# Side chains at a minibinder's interface with chorismate mutase

The target is chorismate mutase from Methylobacterium.

Target sequence: MSQIIVPQQPQDPVAGLVGAQIDALLAELHRKRAELTEQRTGLDRRGPTGDARIDRLNVELGVQISDGLATINQLIEQVETFAIDMTRDLPAA

Starting minibinder: MDEFLRFVELFRKPLRSVIEQFKEFKRRFRRAARDPDDDDDDPPPDPDYDLDDLFRRFDRMLDRLERFLEEQEEELDEEIEEFERD

Co-folded model of the target and the binder:
Amino acid sequence: MSQIIVPQQPQDPVAGLVGAQIDALLAELHRKRAELTEQRTGLDRRGPTGDARIDRLNVELGVQISDGLATINQLIEQVETFAIDMTRDLPAA
Amino acid sequence: MDEFLRFVELFRKPLRSVIEQFKEFKRRFRRAARDPDDDDDDPPPDPDYDLDDLFRRFDRMLDRLERFLEEQEEELDEEIEEFERD
């Protein structure tokens, strides 16, 4: 029984290992972003509960989830920018 | 209330997981870049110098996320305690 194997071409072992680590980190960041987005959607679908205090807490939690999403987006952007820089080898201007 | 607390837990877990994944990424990346046989006499290539700056910026953002979780926890704990005491 063979498992799914993702073969890496042996070009530069250090560069290949670094690329795999970056890809794994990006995949986890996107997965966690999707989890937070789903949580926000679930919270929004509940709507008003009839209890003003719970409704206020739900609104605050929604704001905090949005702030968490913004932070994850910034982390994703920084990792993606770094990955692009490593791939380009910055050509001389 | 019970449903609210469930949402809070489901919100906190992904954020803490992000923090732990970055800590694990940093550890694995430093190990790979350091070369096990290198006693630190080799200067790293130019892209490796950007790694320290990248990790500093990630550390600041993760610290802000960790403080955000602490502040959210304090605020919600106060609201829950008021709710339960009444």
């Amino acid at each position: 029984m063979s498992q799914i194997i993702v073969p890496q071409q042996p070009q530069d072992p250090v560069a290949g290992l670094v690329g795999a680590q970056i890809d794994a980190l990006l995949a986890e960041l996107h997965r966690k972003r999707a989890e937070l987005t789903e949580q926000r959607t679930g919270l929004d679908r509940r709507g008003p509960t009839g209890d003003a205090r719970i409704d206020r807490l739900n609104v605050e939690l929604g704001v905090q989830i949005s702030d968490g999403l913004a932070t994850i987006n910034q982390l994703i952007e920084q990792v993606e920018t770094f990955a692009i820089d490593m791939t380009r080898d910055l050509p001389a201007a | 209330m019970d449903e609210f607390l469930r949402f809070v837990e489901l919100f906190r877990k992904p954020l803490r997981s992000v923090i732990e994944q970055f800590k694990e990424f940093k550890r694995r990346f430093r190990r790979a870049a350091r070369d096990p046989d290198d006693d630190d006499d080799d200067p790293p290539p130019d892209p490796d110098y950007d790694l320290d700056d990248l990790f500093r910026r990630f550390d600041r953002m993760l610290d802000r996320l960790e403080r955000f979780l602490e502040e959210q926890e304090e605020e919600l704990d106060e609201e829950i305690e008021e709710f339960e005491r009444d």

All structures and binding outcomes here are computed predictions, and none is measured in an experiment.

## The binder's first helix

Round 1 makes the swaps Glu3Leu and Phe11Leu in the starting design, and their predicted effect on binding is negative. Originally, binder Glu3 forms a salt bridge with target Arg46, while Phe11 rests among target Leu36, Leu61, Gln64 and Ile65. The variant cannot be placed reliably, and either the missing charge or the missing ring could be responsible. The starting design remains the current lead.

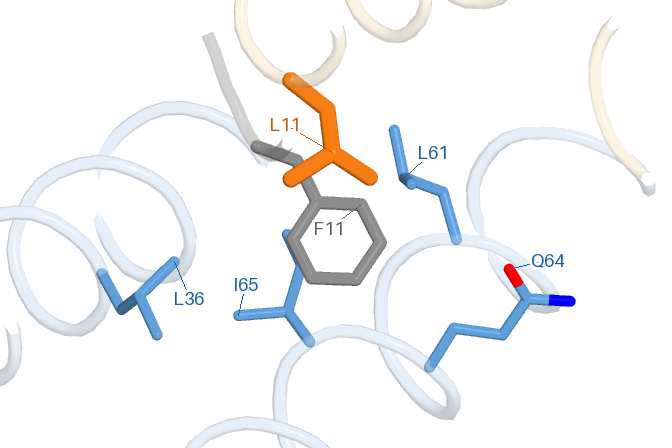
Phe11Leu overlaid on the earlier pose, with the old side chain gray, the new one orange, and target Leu36, Leu61, Gln64 and Ile65 blue. Here and below, any dashes link polar atoms that lie close in one sampled model; the text follows the consensus of the predictions, so the two can differ.

Round 2 tests Val8Met, and the result is a looser predicted binder than the current lead. Binder Val8 touches target Leu61, whereas the methionine variant has no dependable bound structure. The site may suit a compact side chain better than a long one.

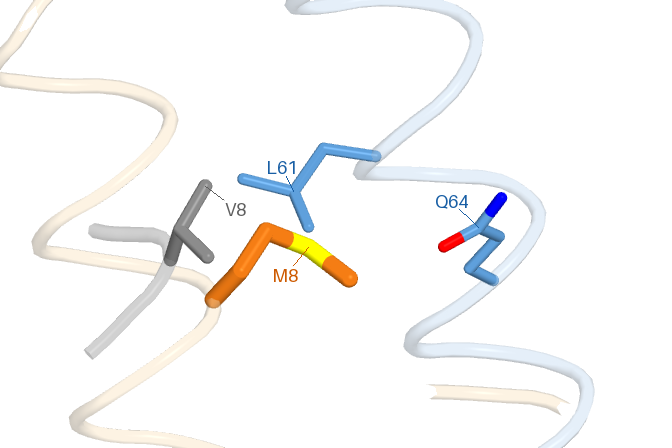
Val8Met overlaid on the earlier pose, beside target Leu61 and Gln64.

Round 3 combines Pro14Ile, Val18Ile and Gln21Asp, and the variant is predicted to associate far more readily than the current lead. Binder residue 14 keeps target Leu36 and trades Lys32 for Glu35, while residue 18 keeps target Lys32 and trades Leu29 for Ile72. Binder Gln21 only grazes the target, but Asp21 forms a salt bridge with target Lys32, despite lying against the target's negative Glu28.

Removing a proline may also steady the helix, since proline lacks the backbone hydrogen that helical bonding needs. No single swap can be credited, and all three carry forward.

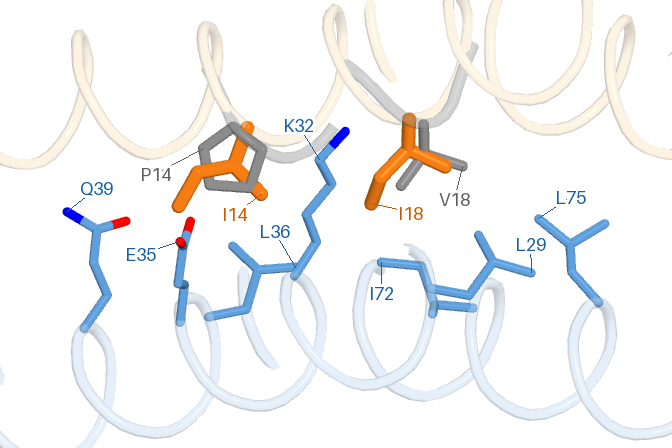
Pro14Ile and Val18Ile with target Leu29, Lys32, Glu35, Leu36 and Ile72.

Round 4 introduces Phe11Ile and Asp21Ser, and the variant ranks far below the current lead for predicted binding. Its position on the target is uncertain. The swaps remove both the ring beside target Leu36 and Ile65 and the charge paired with target Lys32, so either loss could matter.

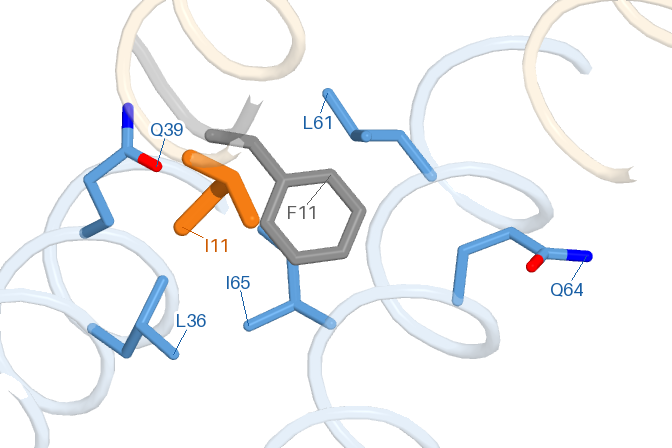
Phe11Ile overlaid on the earlier pose, among target Leu36, Leu61, Gln64 and Ile65.

Round 5 tries Phe11Glu alone, and the prediction places it far below the current lead. No reliable complex emerges. Binder Phe11 occupies a largely nonpolar patch, where burying a charge would be costly. Since leucine and isoleucine also appear here in losing variants, the patch probably favors a large ring as well as nonpolar character.

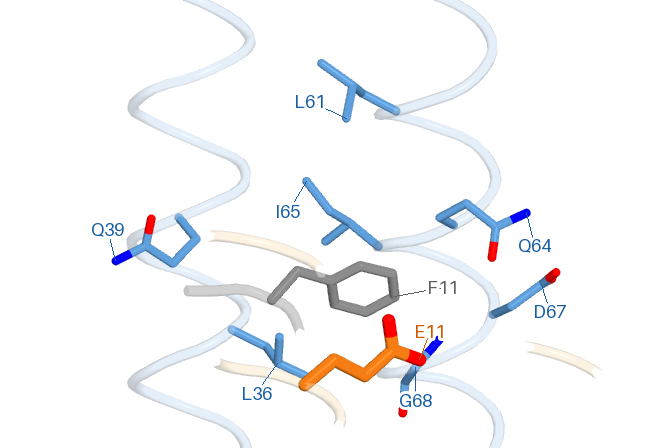
Phe11Glu among target Leu36, Leu61, Gln64, Ile65 and Asp67.

In round 6, following Ile14Leu, Phe25Met and Phe58Leu, the modelled complex shows greatly impaired binding. In the current lead, Ile14 meets target Glu35 and Leu36, Phe25 covers target Gln21, Ile22 and Leu25, and Phe58 touches target Val79. The variant has no trustworthy pose. Every replacement is still hydrophobic, which suggests that shape matters at one or more of these sites.

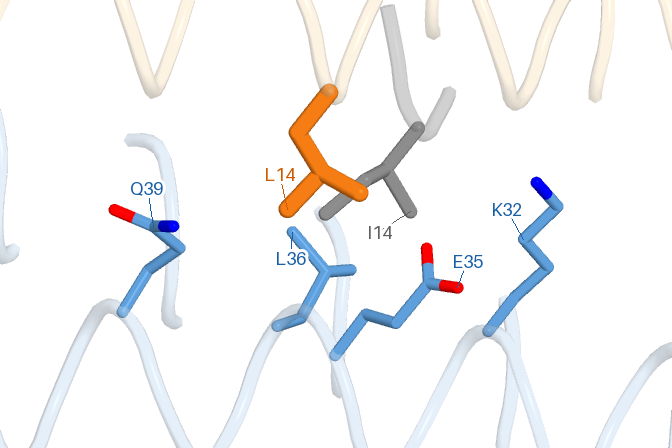
Ile14Leu beside target Lys32, Glu35, Leu36 and Gln39.

## Around the binder's two termini

Round 7 makes Met1Asn, Glu82Asp and Phe83Met, with a negative effect on predicted binding. Binder residue 1 leaves target Leu57 to touch Ile54 and hydrogen-bond to Arg46. Meanwhile, target Arg53 loses both a backbone hydrogen bond with binder residue 82 and its packing with residue 83. The looser hold around Arg53 may outweigh the new bond.

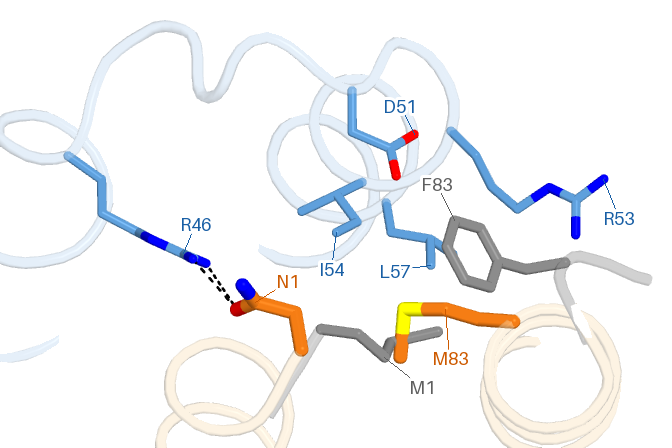
Phe83Met and Met1Asn near target Arg46, Arg53, Ile54 and Leu57.

Round 8 evaluates Phe4Arg, which is expected to bind far more loosely than the current lead. Binder Phe4 lies against target Leu57, Asn58 and Leu61, and with arginine there is no convincing bound arrangement. A charged group is probably a poor substitute for a ring covering two leucines.

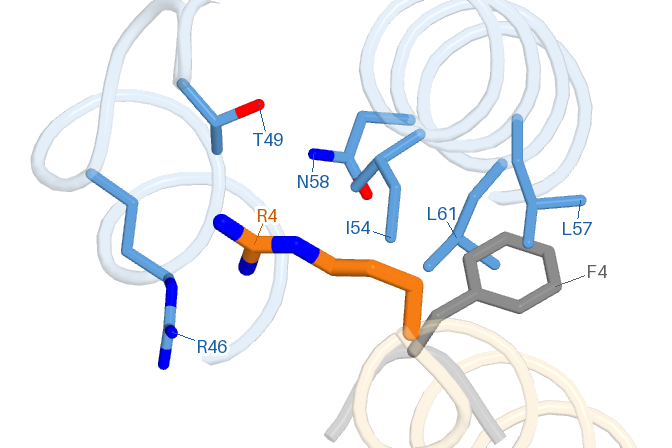
Phe4Arg with target Arg46, Ile54, Leu57, Asn58 and Leu61.

Round 9 pairs Glu3Trp with Glu79Lys, and the variant is predicted to associate much less readily than the current lead. Binder Glu3 normally rests against target Arg46, and Glu79 against target Leu57. The new side chains cannot be located with confidence. Making this end of the binder more positive may suit the nearby target arginines poorly, though tryptophan's bulk could also interfere.

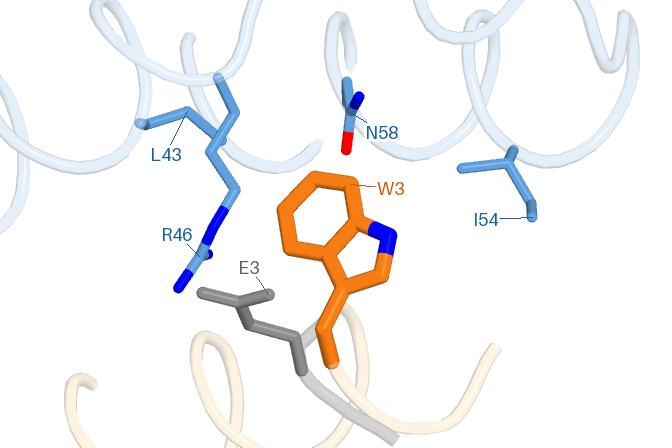
Glu3Trp near target Leu43, Arg46, Ile54 and Asn58.

Round 10 tests Phe7Met, which ranks above the current lead for predicted binding. The methionine keeps the backbone hydrogen bond to target Gln39 and the contacts with Leu43 and Leu61, but gives up the ring's packing against Gln39 and Gly42. Farther along, binder Phe22 regains target Val79. A flexible side chain may fit between the two leucines more comfortably than a rigid ring. Met7 carries forward.

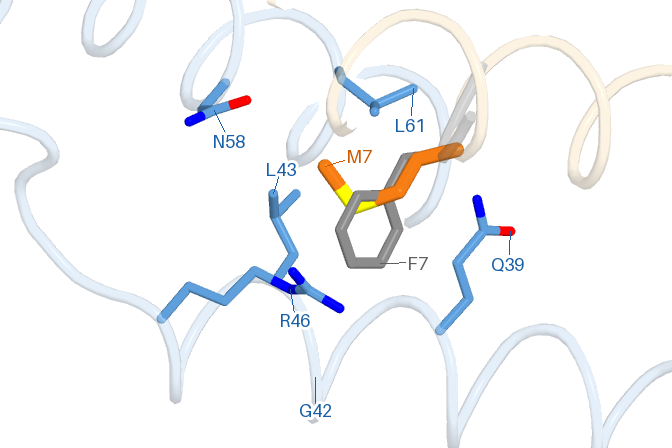
Phe7Met among target Gln39, Gly42, Leu43 and Leu61.

## Along the paired helices

Round 11 combines Ile14Ala and Gln72Phe, and the calculation puts the variant far below the current lead. Binder Ile14 spans target Lys32, Glu35 and Leu36, whereas alanine reaches only Leu36. Binder Phe72 keeps target Gln64 and adds Leu61, and the backbone hydrogen bond to target Gln39 shifts from binder Met7 to Leu10. Lost coverage at position 14 is a plausible cause, but the new ring could also disturb the fit.

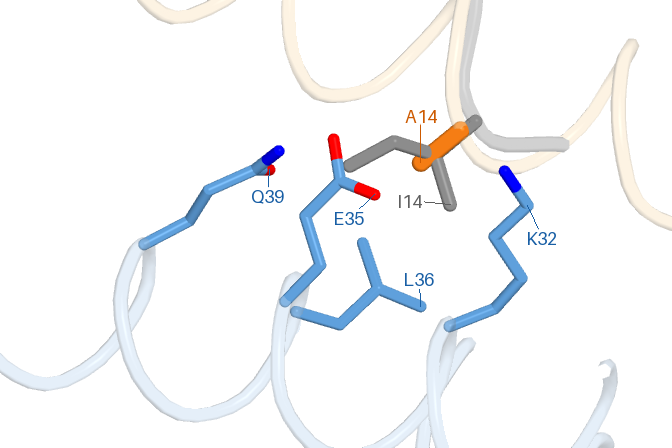
Ile14Ala beside target Lys32, Glu35, Leu36 and Gln39.

In round 12, after Phe25Met, Phe58Glu and Phe83Leu, predicted binding is severely impaired. In the current lead, Phe25 and Phe58 both touch target Leu25, and Phe83 covers target Arg53, Ile54 and Leu57. The variant finds no reliable placement. Removing three rings while adding a charge near a leucine probably undermines the nonpolar face, though each swap's share is unknown.

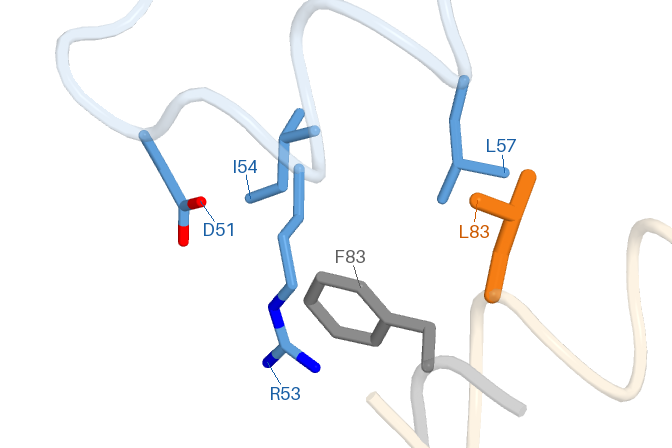
Phe83Leu overlaid on the earlier pose, near target Asp51, Arg53, Ile54 and Leu57.

Round 13 makes Phe68Leu and Glu75Asp, and the computed effect on binding is negative. Binder residue 68 keeps target Asp67 but moves from Gly68 to Gln64. Binder Asp75 loses the glutamate's hydrogen bond to target Gln64 while staying near the target's negative Glu60. The shorter acid may thus keep a repulsion and give up a benefit, although the lost ring could matter as much.

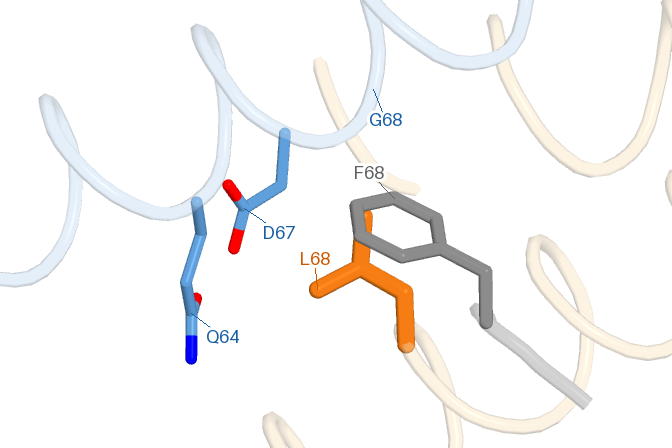
Phe68Leu against target Gln64, Asp67 and Gly68.

Round 14 examines Arg6Glu, Phe22Trp and Glu79Tyr, giving a much looser predicted binder than the current lead. Binder residue 6 has no lasting target contact in either form. Trp22 retains target Leu25, Leu75 and Val79 but loses Leu29. Tyr79 replaces a like-charge approach to target Glu60 with a hydrogen bond. These mixed changes do not readily explain so large a drop.

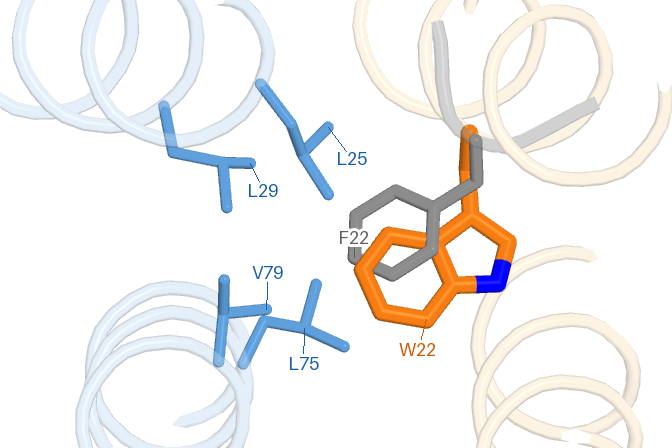
Phe22Trp among target Leu25, Leu29, Leu75 and Val79.

## The edge of the loop and the second helix

Round 15 introduces Ala33Phe and Pro36Tyr, and the variant is expected to associate more readily than the current lead. Binder Ala33 makes no stable contact, but Phe33 reaches a hydrophobic cluster of target Val14, Val18, Met86 and Leu90. Nearby, binder Phe29 picks up target Phe82. Residue 36, in the binder's loop, has no persistent contact before or after. Wider nonpolar coverage is the likely explanation, though a contribution from the loop cannot be excluded. Both swaps carry forward.

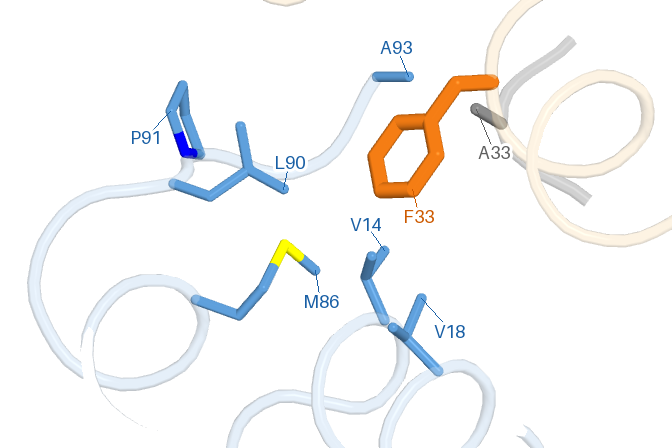
Ala33Phe with target Val14, Val18, Met86 and Leu90.

Round 16 tests Glu79Ile alone, and against the current lead it ranks far lower for predicted binding. Binder Glu79 sits near target Glu60, and isoleucine removes that apparent repulsion while touching Glu60 and Gln64. Elsewhere, binder Met1, Phe33 and Arg57 lose target Leu57, Val14 and Phe82, respectively. The local contacts do not explain the result, but the scattered losses may reflect a shift in how the binder sits.

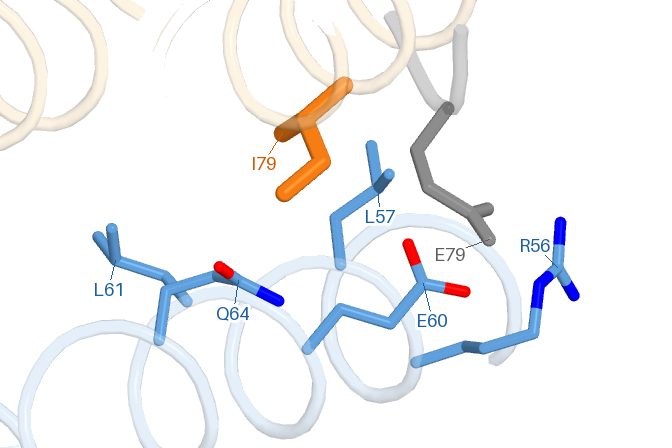
Glu79Ile near target Arg56, Leu57, Glu60 and Gln64.

Round 17 brings together Phe4Tyr, Leu54Phe and Glu82Tyr, and modelling places the variant far below the current lead. Binder Tyr4 keeps target Leu57 and Leu61 but loses Asn58. Binder residue 54 still touches target Phe82, while its neighbor Phe58 no longer does. Binder residue 82 has no steady partner either way. The added hydroxyl at position 4 or the extra bulk at 54 may upset the packing.

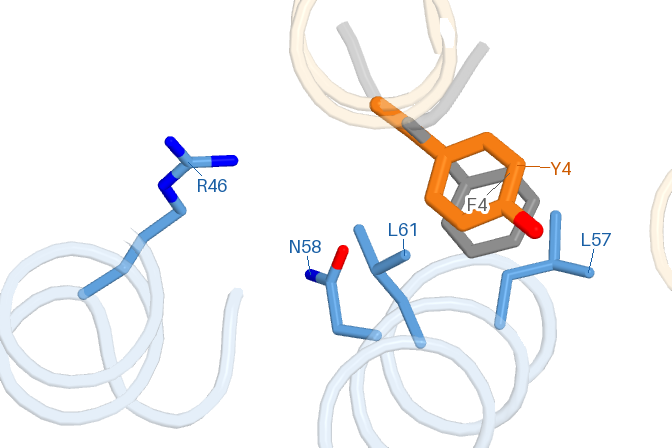
Phe4Tyr beside target Arg46, Leu57, Asn58 and Leu61.

In round 18, following Ser17Glu, Leu51Val and Glu79Ile, the complex shows much weaker predicted binding. Binder Glu17 turns a glancing contact with target Lys32 into a salt bridge, but also approaches the target's Glu35. Binder residue 51 has no regular contact, and Ile79 again meets target Glu60. Since Glu79Ile alone causes a large drop, it may account for this one too.

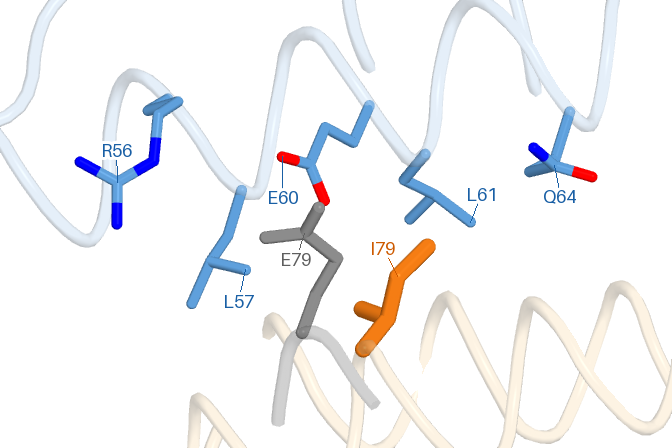
Glu79Ile with target Arg56, Leu57, Glu60, Leu61 and Gln64.

Round 19 makes Phe58Tyr, and its predicted effect on binding is negative. The ring leaves target Phe82 for target Leu25. Binder Phe29 also loses target Phe82, and Phe33 loses target Met86. The only addition is a hydroxyl, which suggests that this nonpolar cluster accommodates a polar tip poorly.

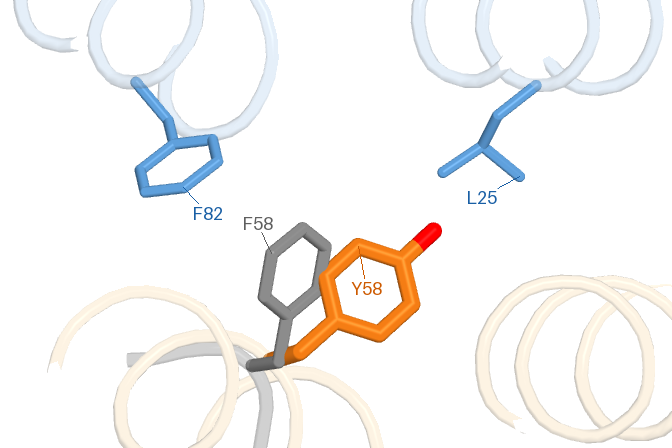
Phe58Tyr with target Leu25 and Phe82.

## The whole interface

The best design is the one from round 15, carrying Phe7Met, Pro14Ile, Val18Ile, Gln21Asp, Ala33Phe and Pro36Tyr. It ranks far above the start for predicted binding, and its interface is modelled with confidence.

Final sequence: MDEFLRMVELFRKILRSIIEDFKEFKRRFRRAFRDYDDDDDDPPPDPDYDLDDLFRRFDRMLDRLERFLEEQEEELDEEIEEFERD

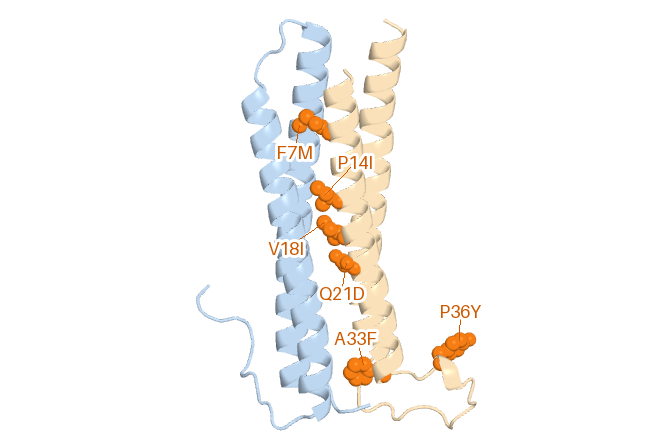
The final complex, with the target pale blue, the binder pale orange and side chains that differ from the start as orange spheres.

The predictions favor a long hydrophobic face spread across two helices. Single swaps support phenylalanine at binder position 4, against target Leu57 and Leu61; at 11, against target Leu36 and Ile65; and at 58, against target Phe82. They also favor flexible methionine at 7 and compact valine at 8, both touching target Leu61.

Grouped swaps give less direct support for isoleucines at binder positions 14 and 18, an aspartate at 21 paired with target Lys32, and a ring at 33 reaching the patch around target Val18 and Met86. Binder Phe22, Phe25, Phe68 and Phe83 extend the face, and every variant that replaces one of them fares worse, always alongside other swaps.

The predictions disfavor arginine at binder position 4, glutamate at 11, a longer side chain at 8 and a hydroxyl at 58. They also favor keeping binder Glu79, despite its closeness to target Glu60. Overall, they point to closely fitted nonpolar side chains along the face, with charged groups kept to its edges.